Side-chain swaps in a nanobody against a histidine phosphatase family protein

The target is a histidine phosphatase family protein from Chloroflexota.

Target sequence: MQLYFIRHAQSENNQKWSDSGSNLGRFADPGITDLGKRQAQALAEFIANRQLVTAASPYDETNAGRIGLTHIYTSLMARAVLTANTVAEKIDLKLVGLEDAHEGGGVYLEDEETGELNGQPGKTPEELKSLSDRLVLPELNPNGWWNRPLEVREERVARARRLLASLLEQHGGTGDRIALFSHAAFFNYFLAAVFELDQRPPVWVYLNNTGISRFDFNGEENALVYSNRTEHLTPNLLS

Starting nanobody, numbered sequentially along the chain: EVQLVESGGGVVQPGGSLRLSCVASRIGYRIYAMAWYRQTPGNQRDWLATIRSDGYKRYADSVKGRFTVSRDNAKNTVYLQMNSLRPEDTALYYCRDVLDDYWGQGTLVTVSS

Here is the predicted structure of the unmutated complex.
């Protein structure tokens, strides 16, 4: 299995518009900005131009930049779904939603009186399907896929390990090339799962919006081939 | 293990100023969202201000205009600048990493009348 971990495109600030008087929940789970849309389009074109894979090396050992996605997975957060959908449309693939691929903490808002981070429902299955007609969903709570308190810090590595184990169960030992659209903070917990650490690494690994990180899972050998590649972005699209 | 360490507390006269600091004990630990709270004996902790790494700031109405939150990314430190201090500002002041739910031990501020 080859895995391409991709951070979502640029999104709005979760609390930036809380004073608008709207009750639509858009502050807890924002979409992508106009810059984010341009980033996602550049990513989609970059991937589409690298979908043709010749079988000279199944692992692209020289790092020649072949991608050849066979499967696309996404976090259920709108910013990830919208980024992933742009790619899925361009390369004509289904988009599979994963509950465990969300950002650290889940879906939440800051309480304006107490400063506490309060869990929010997240989008319903119907609201998620409205973001992409390519989106395949697991069985979800009909009132919102999160619908629970802020995720405690201790659960985040366990969630990352569960996600990685699930992907290896489905794709391990295969030639599959999968994308996982997810989040910057979660990437650090995902690294803990890959490196078999009890906690996130003591060093913070940065990702740009739409930054690409490649992992190869080759039976008993695992490799981080590269992290945070942004070749698809011109300097004015970087964030 | 991460510990948040507050400093800069002390005794000050009414109308005076203090600057509190909060730093994480672990090198390389990044604070994404930091909040300041205060507590008087027998009461709940009151939220005062929040600052995020993206520059977002918010204040409780009780301190708006007198207190300013800031951060120095190079030092990985968050500050609370307290101006025009009053006897009712006497409290134990805490910093908290709101997302990871780490609390400091607190630093005492006494405003003597």
């Amino acid at each position: 299995m080859q895995l391409y971990f991709i951070r979502h495109a640029q999104s709005e600030n979760n609390q930036k518009w809380s004073d608008s008087g709207s009750n639509l929940g858009r502050f807890a789970d924002p979409g992508i900005t106009d810059l984010g849309k341009r980033q996602a389009q550049a990513l989609a074109e970059f991937i589409a131009n690298r979908q043709l894979v010749t079988a000279a090396s199944p692992y692209d050992e020289t790092n020649a930049g072949r991608i050849g996605l066979t499967h696309i997975y996404t976090s259920l957060m709108a910013r990830a779904v919208l980024t992933a959908n742009t790619v899925a449309e361009k390369i004509d693939l289904k988009l599979v939603g994963l509950e465990d691929a969300h950002e650290g903490g889940g879906v939440y808002l800051e309480d304006e009186e107490t400063g506490e981070l309060n869990g929010q429902p997240g989008k319903t299955p119907e609201e998620l399907k409205s973001l992409s007609d390519r989106l395949v969903l697991p069985e979800l709570n009909p009132n919102g896929w999160w619908n629970r308190p802020l995720e405690v810090r201790e659960e985040r590595v366990a969630r990352a390990r569960r996600l990685l184990a699930s992907l290896l169960e489905q794709h391990g030992g295969t030639g599959d090339r999968i994308a996982l659209f997810s989040h910057a903070a979660f990437f650090n917990y995902f690294l803990a799962a890959v490196f078999e650490l009890d906690q996130r690494p003591p060093v913070w690994v940065y990702l740009n919006n739409t930054g690409i990180s490649r992992f190869d899972f080759n039976g008993e050998e695992n490799a981080l081939v590269y992290s945070n590649r942004t070749e698809h972005l011109t300097p004015n699209l970087l964030s | 293990e991460v510990q948040l360490v507050e400093s800069g507390g002390g005794v000050v006269q009414p109308g005076g100023s203090l600057r509190l600091s909060c730093v994480a004990s672990r090198i390389g630990y990044r604070i994404y969202a930091m909040a300041w709270y205060r507590q008087t004996p027998g009461n709940q902790r009151d939220w005062l201000a929040t600052i995020r790494s993206d520059g977002y700031k918010r204040y409780a109405d009780s301190v708006k205009g007198r207190f300013t939150v800031s951060r120095d990314n190079a030092k990985n430190t968050v500050y609370l600048q307290m101006n025009s201090l009053r006897p009712e500002d006497t409290a134990l002041y805490y910093c908290r990493d709101v997302l990871d739910d780490y609390w400091g031990q607190g630093t005492l501020v006494t405003v003597s009348s």

Every structure and every effect on binding described here comes from computation rather than experiment.

Round 1. We swap the binder's Y to D at position 32, in CDR1, and Y to V at position 56, in CDR2. The predicted effect is negative. Beforehand, Y32 has no steady contact and Y56 only grazes target Q15 and E110. The variant cannot be placed reliably on the target, and those sparse contacts do not explain why. The starting design remains the running best.

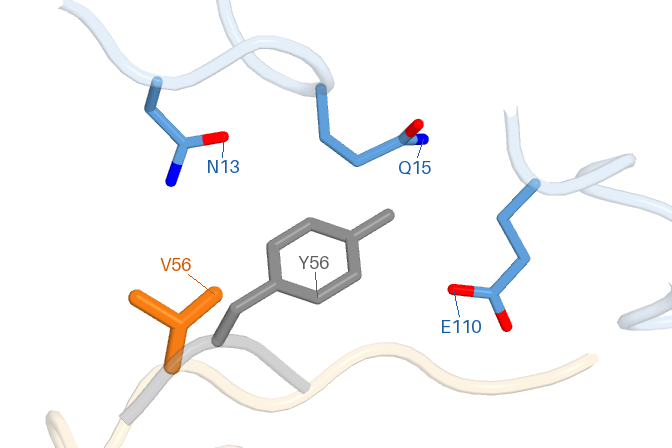
Y to V at position 56 near target N13, Q15 and E110, with the old side chain gray, the new one orange and target residues blue. These views use one predicted model apiece and draw its polar contacts as dashes; the discussion ignores those that don't recur across predictions.

Round 2. Next come R to F at position 26, in CDR1, and R to Y at position 52, in CDR2. Together they are predicted to stabilize the complex, and both carry forward. Binder F26 keeps the arginine's contact with target P202 and adds V203, a nonpolar patch suited to a phenyl ring. Where R52 only brushed target N13 and N14, Y52 lies against target R26 and E110. Target R26 also gains a hydrogen bond from binder Y32 and a salt bridge from binder D54, and Y32 meets target Y108. Either swap could be responsible.

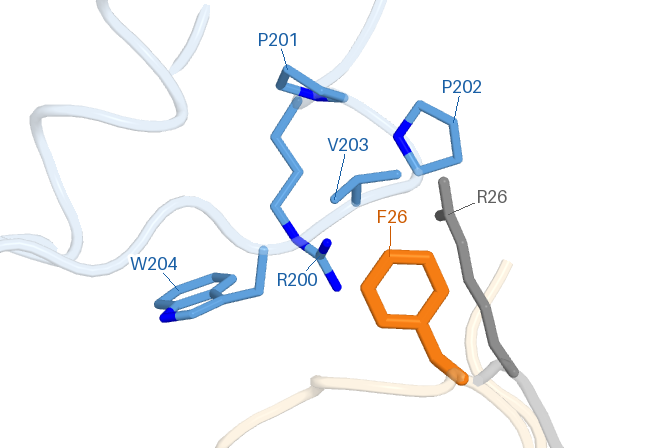
R to F at position 26 beside target P202, V203 and W204, with the old binder laid onto the new pose.

Round 3. Within CDR1, we try G to I at position 28 and Y to S at position 32. The predicted effect is strongly negative. In the running best, the G28 backbone hydrogen-bonds to target Y206, while Y32 links target R26 and Y108. No dependable pose emerges for the variant. Serine is probably too short to do the tyrosine's work, though the isoleucine may also contribute.

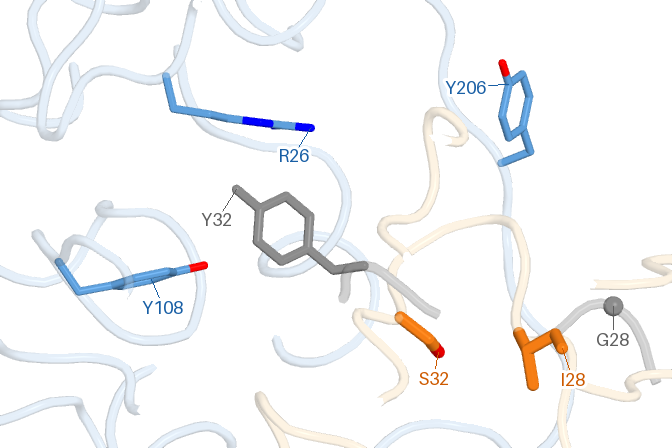
Y to S at position 32 and G to I at position 28, with target R26, Y108 and Y206.

Round 4. This round combines R to V at position 30 in CDR1, Y to I at position 56 in CDR2, and R to S at position 96 in CDR3. It is predicted to destabilize the complex greatly. R30 rests on target Y206, though near the like charge of target R7. Y56 lies against target N23 and R26, and R96 forms a salt bridge with target E116. The variant's placement is uncertain, so any relief of repulsion seems outweighed by the losses.

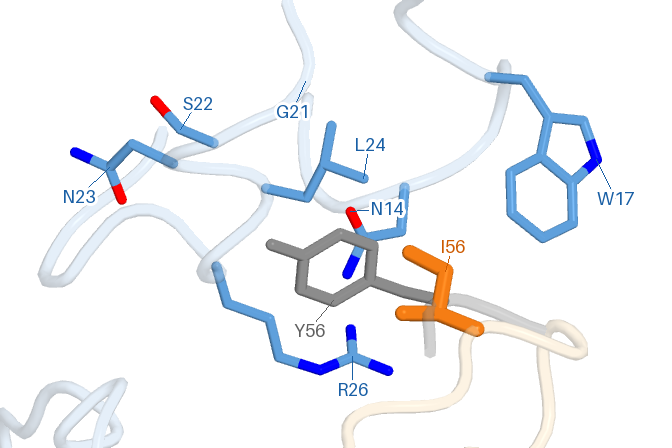
Y to I at position 56, with target residues including W17, N23 and R26.

Round 5. We change Y to W at position 29 in CDR1, Y to L at position 56, and D to Q at position 101 in CDR3. The predicted effect is negative. Q101 gains a backbone hydrogen bond to target R153, which D101 hardly reached, but W29 only skims target R200, where Y29 sat closely. L56 gives up target N23 and R26 for a glancing touch on W17. Binder Y52 and D54 also lose target R26, suggesting that the ring at 56 helps organize this cluster.

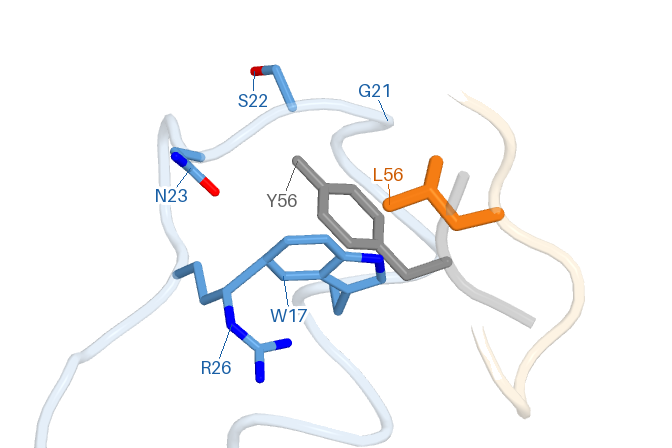
Y to L at position 56, shown with target W17, G21, S22, N23 and R26.

Round 6. Now the swaps are Y to H at position 29, D to S at position 54 in CDR2, and Y to Q at position 56. They are predicted to destabilize the complex severely. The running best has Y29 against target R200, and both D54 and Y56 on target R26. The variant has no trustworthy pose. Removing a negative charge and an aromatic face from the same arginine is a plausible cause.

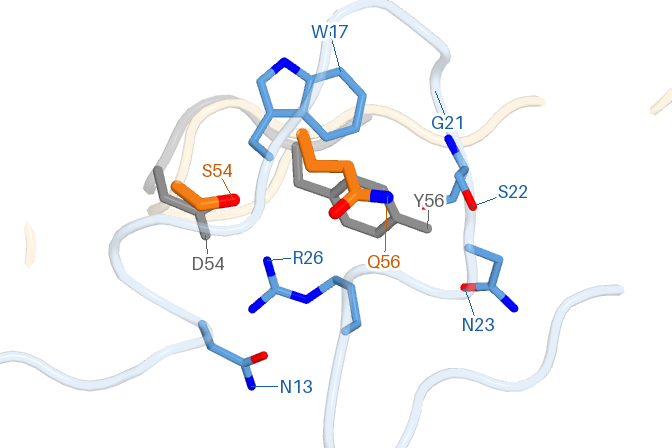
Y to Q at position 56 and D to S at position 54 near target W17, N23 and R26, with the variant laid onto the earlier pose.

Round 7. We make G to H at position 28, along with G to N at position 55 and R to P at position 58, both in CDR2. Here the predicted effect is strongly negative. Before the swaps, G28 bonds through its backbone to target Y206, G55 grazes target W17, and R58 lies along target E110 and E112, pairing its charge with E110. The new contacts cannot be determined. Proline has no hydrogen-bond donor and may distort the backbone, but either glycine replacement could matter too.

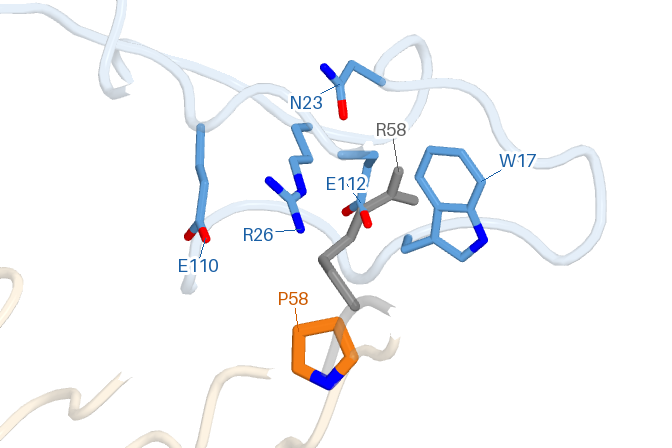
R to P at position 58, with target W17, N23, R26, E110 and E112.

Round 8. CDR2 receives G to F at position 55 and R to G at position 58. This pair is predicted to destabilize the complex greatly, so the round 2 design remains the running best. With no reliable pose, we can only infer that phenylalanine may crowd the space near target W17, while glycine leaves no side chain for target E110 and E112.

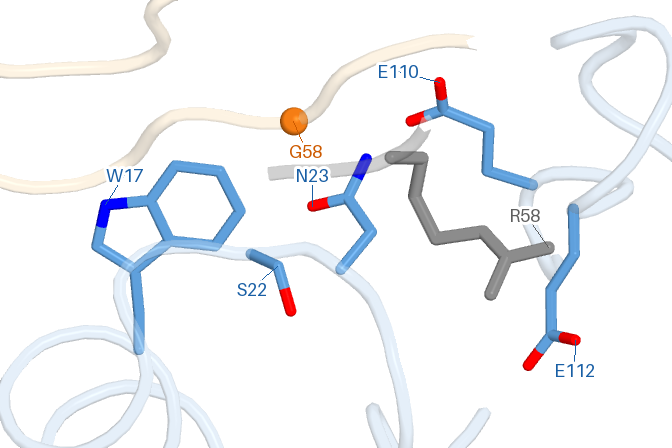
R to G at position 58, with target W17, S22, N23, E110 and E112.

Round 9. We swap V to K at position 98, in CDR3. The predicted effect is positive, and the lysine is kept. Valine simply rested on target L117. Lysine preserves that contact and adds a salt bridge to target E110 and a hydrogen bond to the backbone of target G115. A long hydrocarbon stem with a charged tip appears to suit this mixed site, even though binder L99 loses target L117 and binder Y29 loses target R200. Because the swap is made alone, the gain belongs to it.

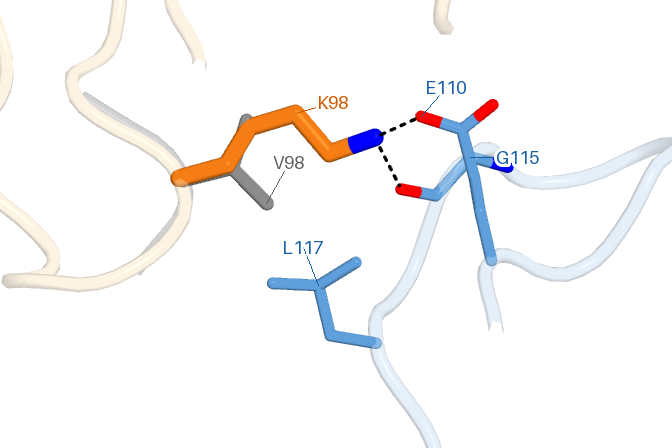
V to K at position 98, with target E110, G115 and L117.

Round 10. In CDR2, we try K to T at position 57 and R to N at position 58. The pair is predicted to stabilize the complex and joins the running best. Neither residue at 57 makes steady contact. N58 replaces the arginine's salt bridge to target E110 with a hydrogen bond, and binder framework W47 gains contact with target E112. With K98 already pairing with E110, a neutral donor may be enough at 58, although the two swaps cannot be separated.

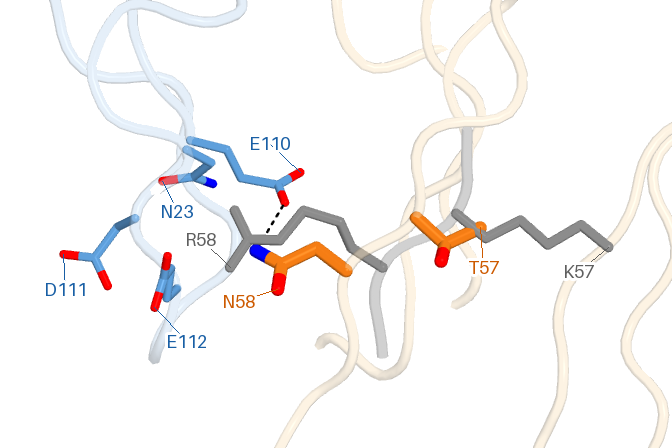
R to N at position 58 and K to T at position 57, with target N23, E110, D111 and E112.

Round 11. The binder takes F to S at position 26 and R to K at position 96. The predicted effect is negative. S26 loses the ring's contacts with target P202 and V203, and K96 loses the arginine's faint touch on target E116. Binder G28 and Y29 also let go of target Y206 and W204, respectively, although binder R30 picks up W204. Most of the change is in CDR1, so poorer seating of that loop seems the likelier cause.

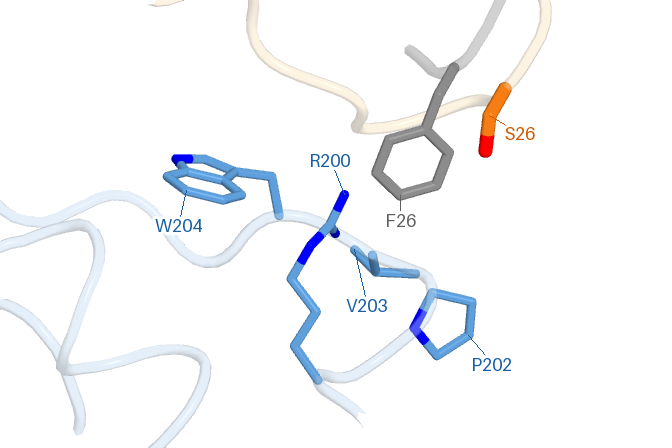
F to S at position 26, with target R200, P202, V203 and W204.

Round 12. We swap Y to Q at position 52 and, in CDR3, Y to F at position 102. These are predicted to destabilize the complex sharply. Y52 both lies against target E110 and hydrogen-bonds to it, whereas Q52 bonds to target R26 instead. F102 rests on target R153 just as the tyrosine does. That points toward position 52, where a flexible amide seems a poor substitute for the ring.

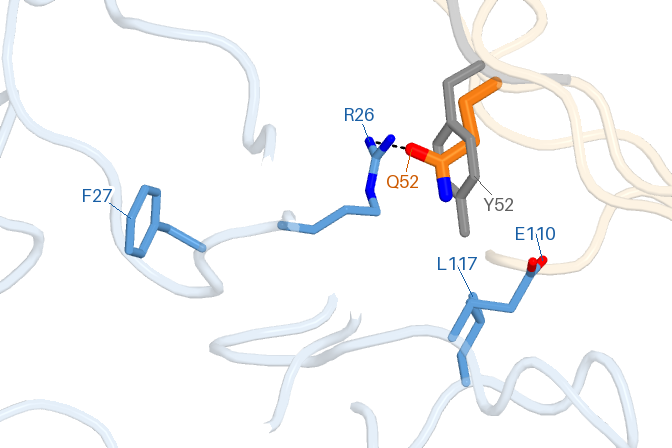
Y to Q at position 52, with target R26, F27, E110 and L117.

Round 13. We pair Y to I at position 29 with Y to E at position 52. The predicted effect is negative, by a large margin. I29 loses the tyrosine's contacts with target R200 and W204, and neighboring CDR1 contacts rearrange. E52 touches target R26 but brings its negative charge close to target E110. Repulsion there probably adds to the cost of losing both rings.

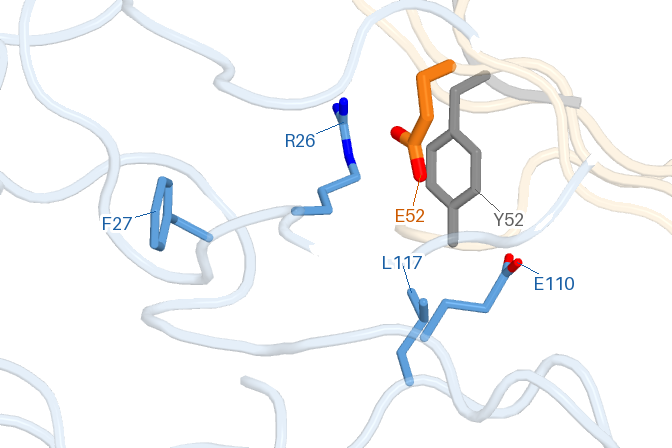
Y to E at position 52, with target R26, F27, E110 and L117.

Round 14. We make G to P at position 28 and A to I at position 33, both in CDR1, with T to S at position 50 in CDR2. The combination is predicted to stabilize the complex and is kept. P28 trades glycine's backbone hydrogen bond to target Y206 for contact with target W204. I33 reaches target L117, where alanine had no steady contact. S50 keeps threonine's hydrogen bond to target E110 without its packing. Elsewhere, binder N58 gains target E112 and binder L99 gains target L150, while binder F26 leaves its patch and Y52 loses its hydrogen bond. New nonpolar contacts may outweigh these losses, but no single swap can take the credit.

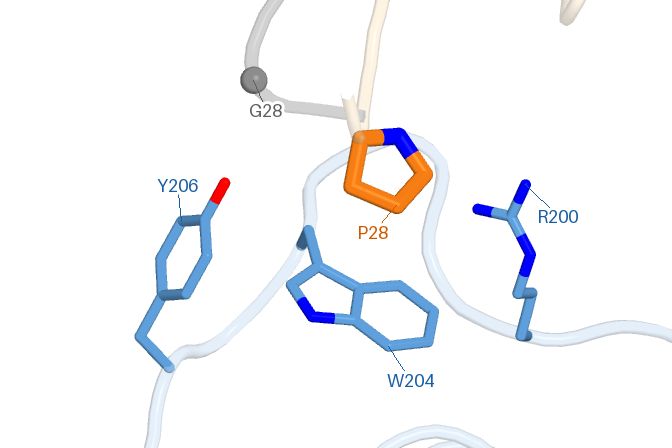
G to P at position 28 near target R200, W204 and Y206, with the old binder laid onto the new pose.

The round 14 design is the overall best, with a confidently modelled interface and a strongly positive predicted effect relative to the start.

Final sequence: EVQLVESGGGVVQPGGSLRLSCVASFIPYRIYIMAWYRQTPGNQRDWLASIYSDGYTNYADSVKGRFTVSRDNAKNTVYLQMNSLRPEDTALYYCRDKLDDYWGQGTLVTVSS

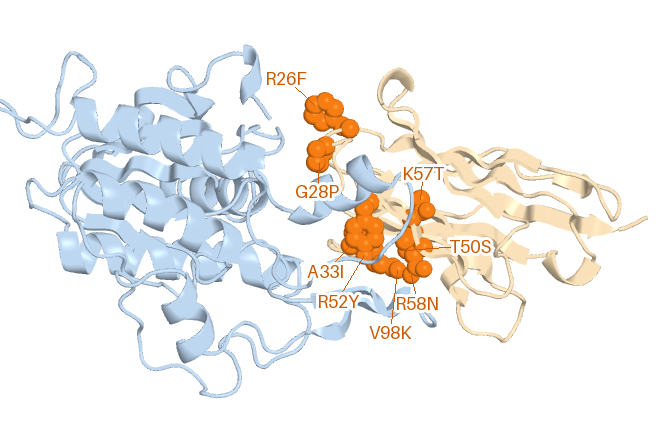
The whole final complex, with the target pale blue, the binder pale orange and side chains that differ from the start as orange spheres.

So what does this target want? The predictions favor surrounding target E110 with complementary partners: lysine at binder position 98, small hydrogen-bond donors at 50 and 58, and tyrosine at 52. For target R26, they favor aspartate at 54 among tyrosines at 32, 52 and 56. They also favor nonpolar surface at 28 for target W204, at 33 for target L117, and at 99 for target Y108 and L150. Binder W47 covers target E112 through G115, binder D100 pairs with target R156, and binder Y102 lies on target R153, although positions 47, 99 and 100 are never varied.

The predictions argue against an acid at 52, proline or glycine at 58, and replacing the tyrosines around target R26. Replacing binder Y29, shrinking binder F26 or enlarging binder G55 also fares poorly. Each of these cautions comes from combined swaps, so the firmest single lesson is the predicted benefit of lysine at 98.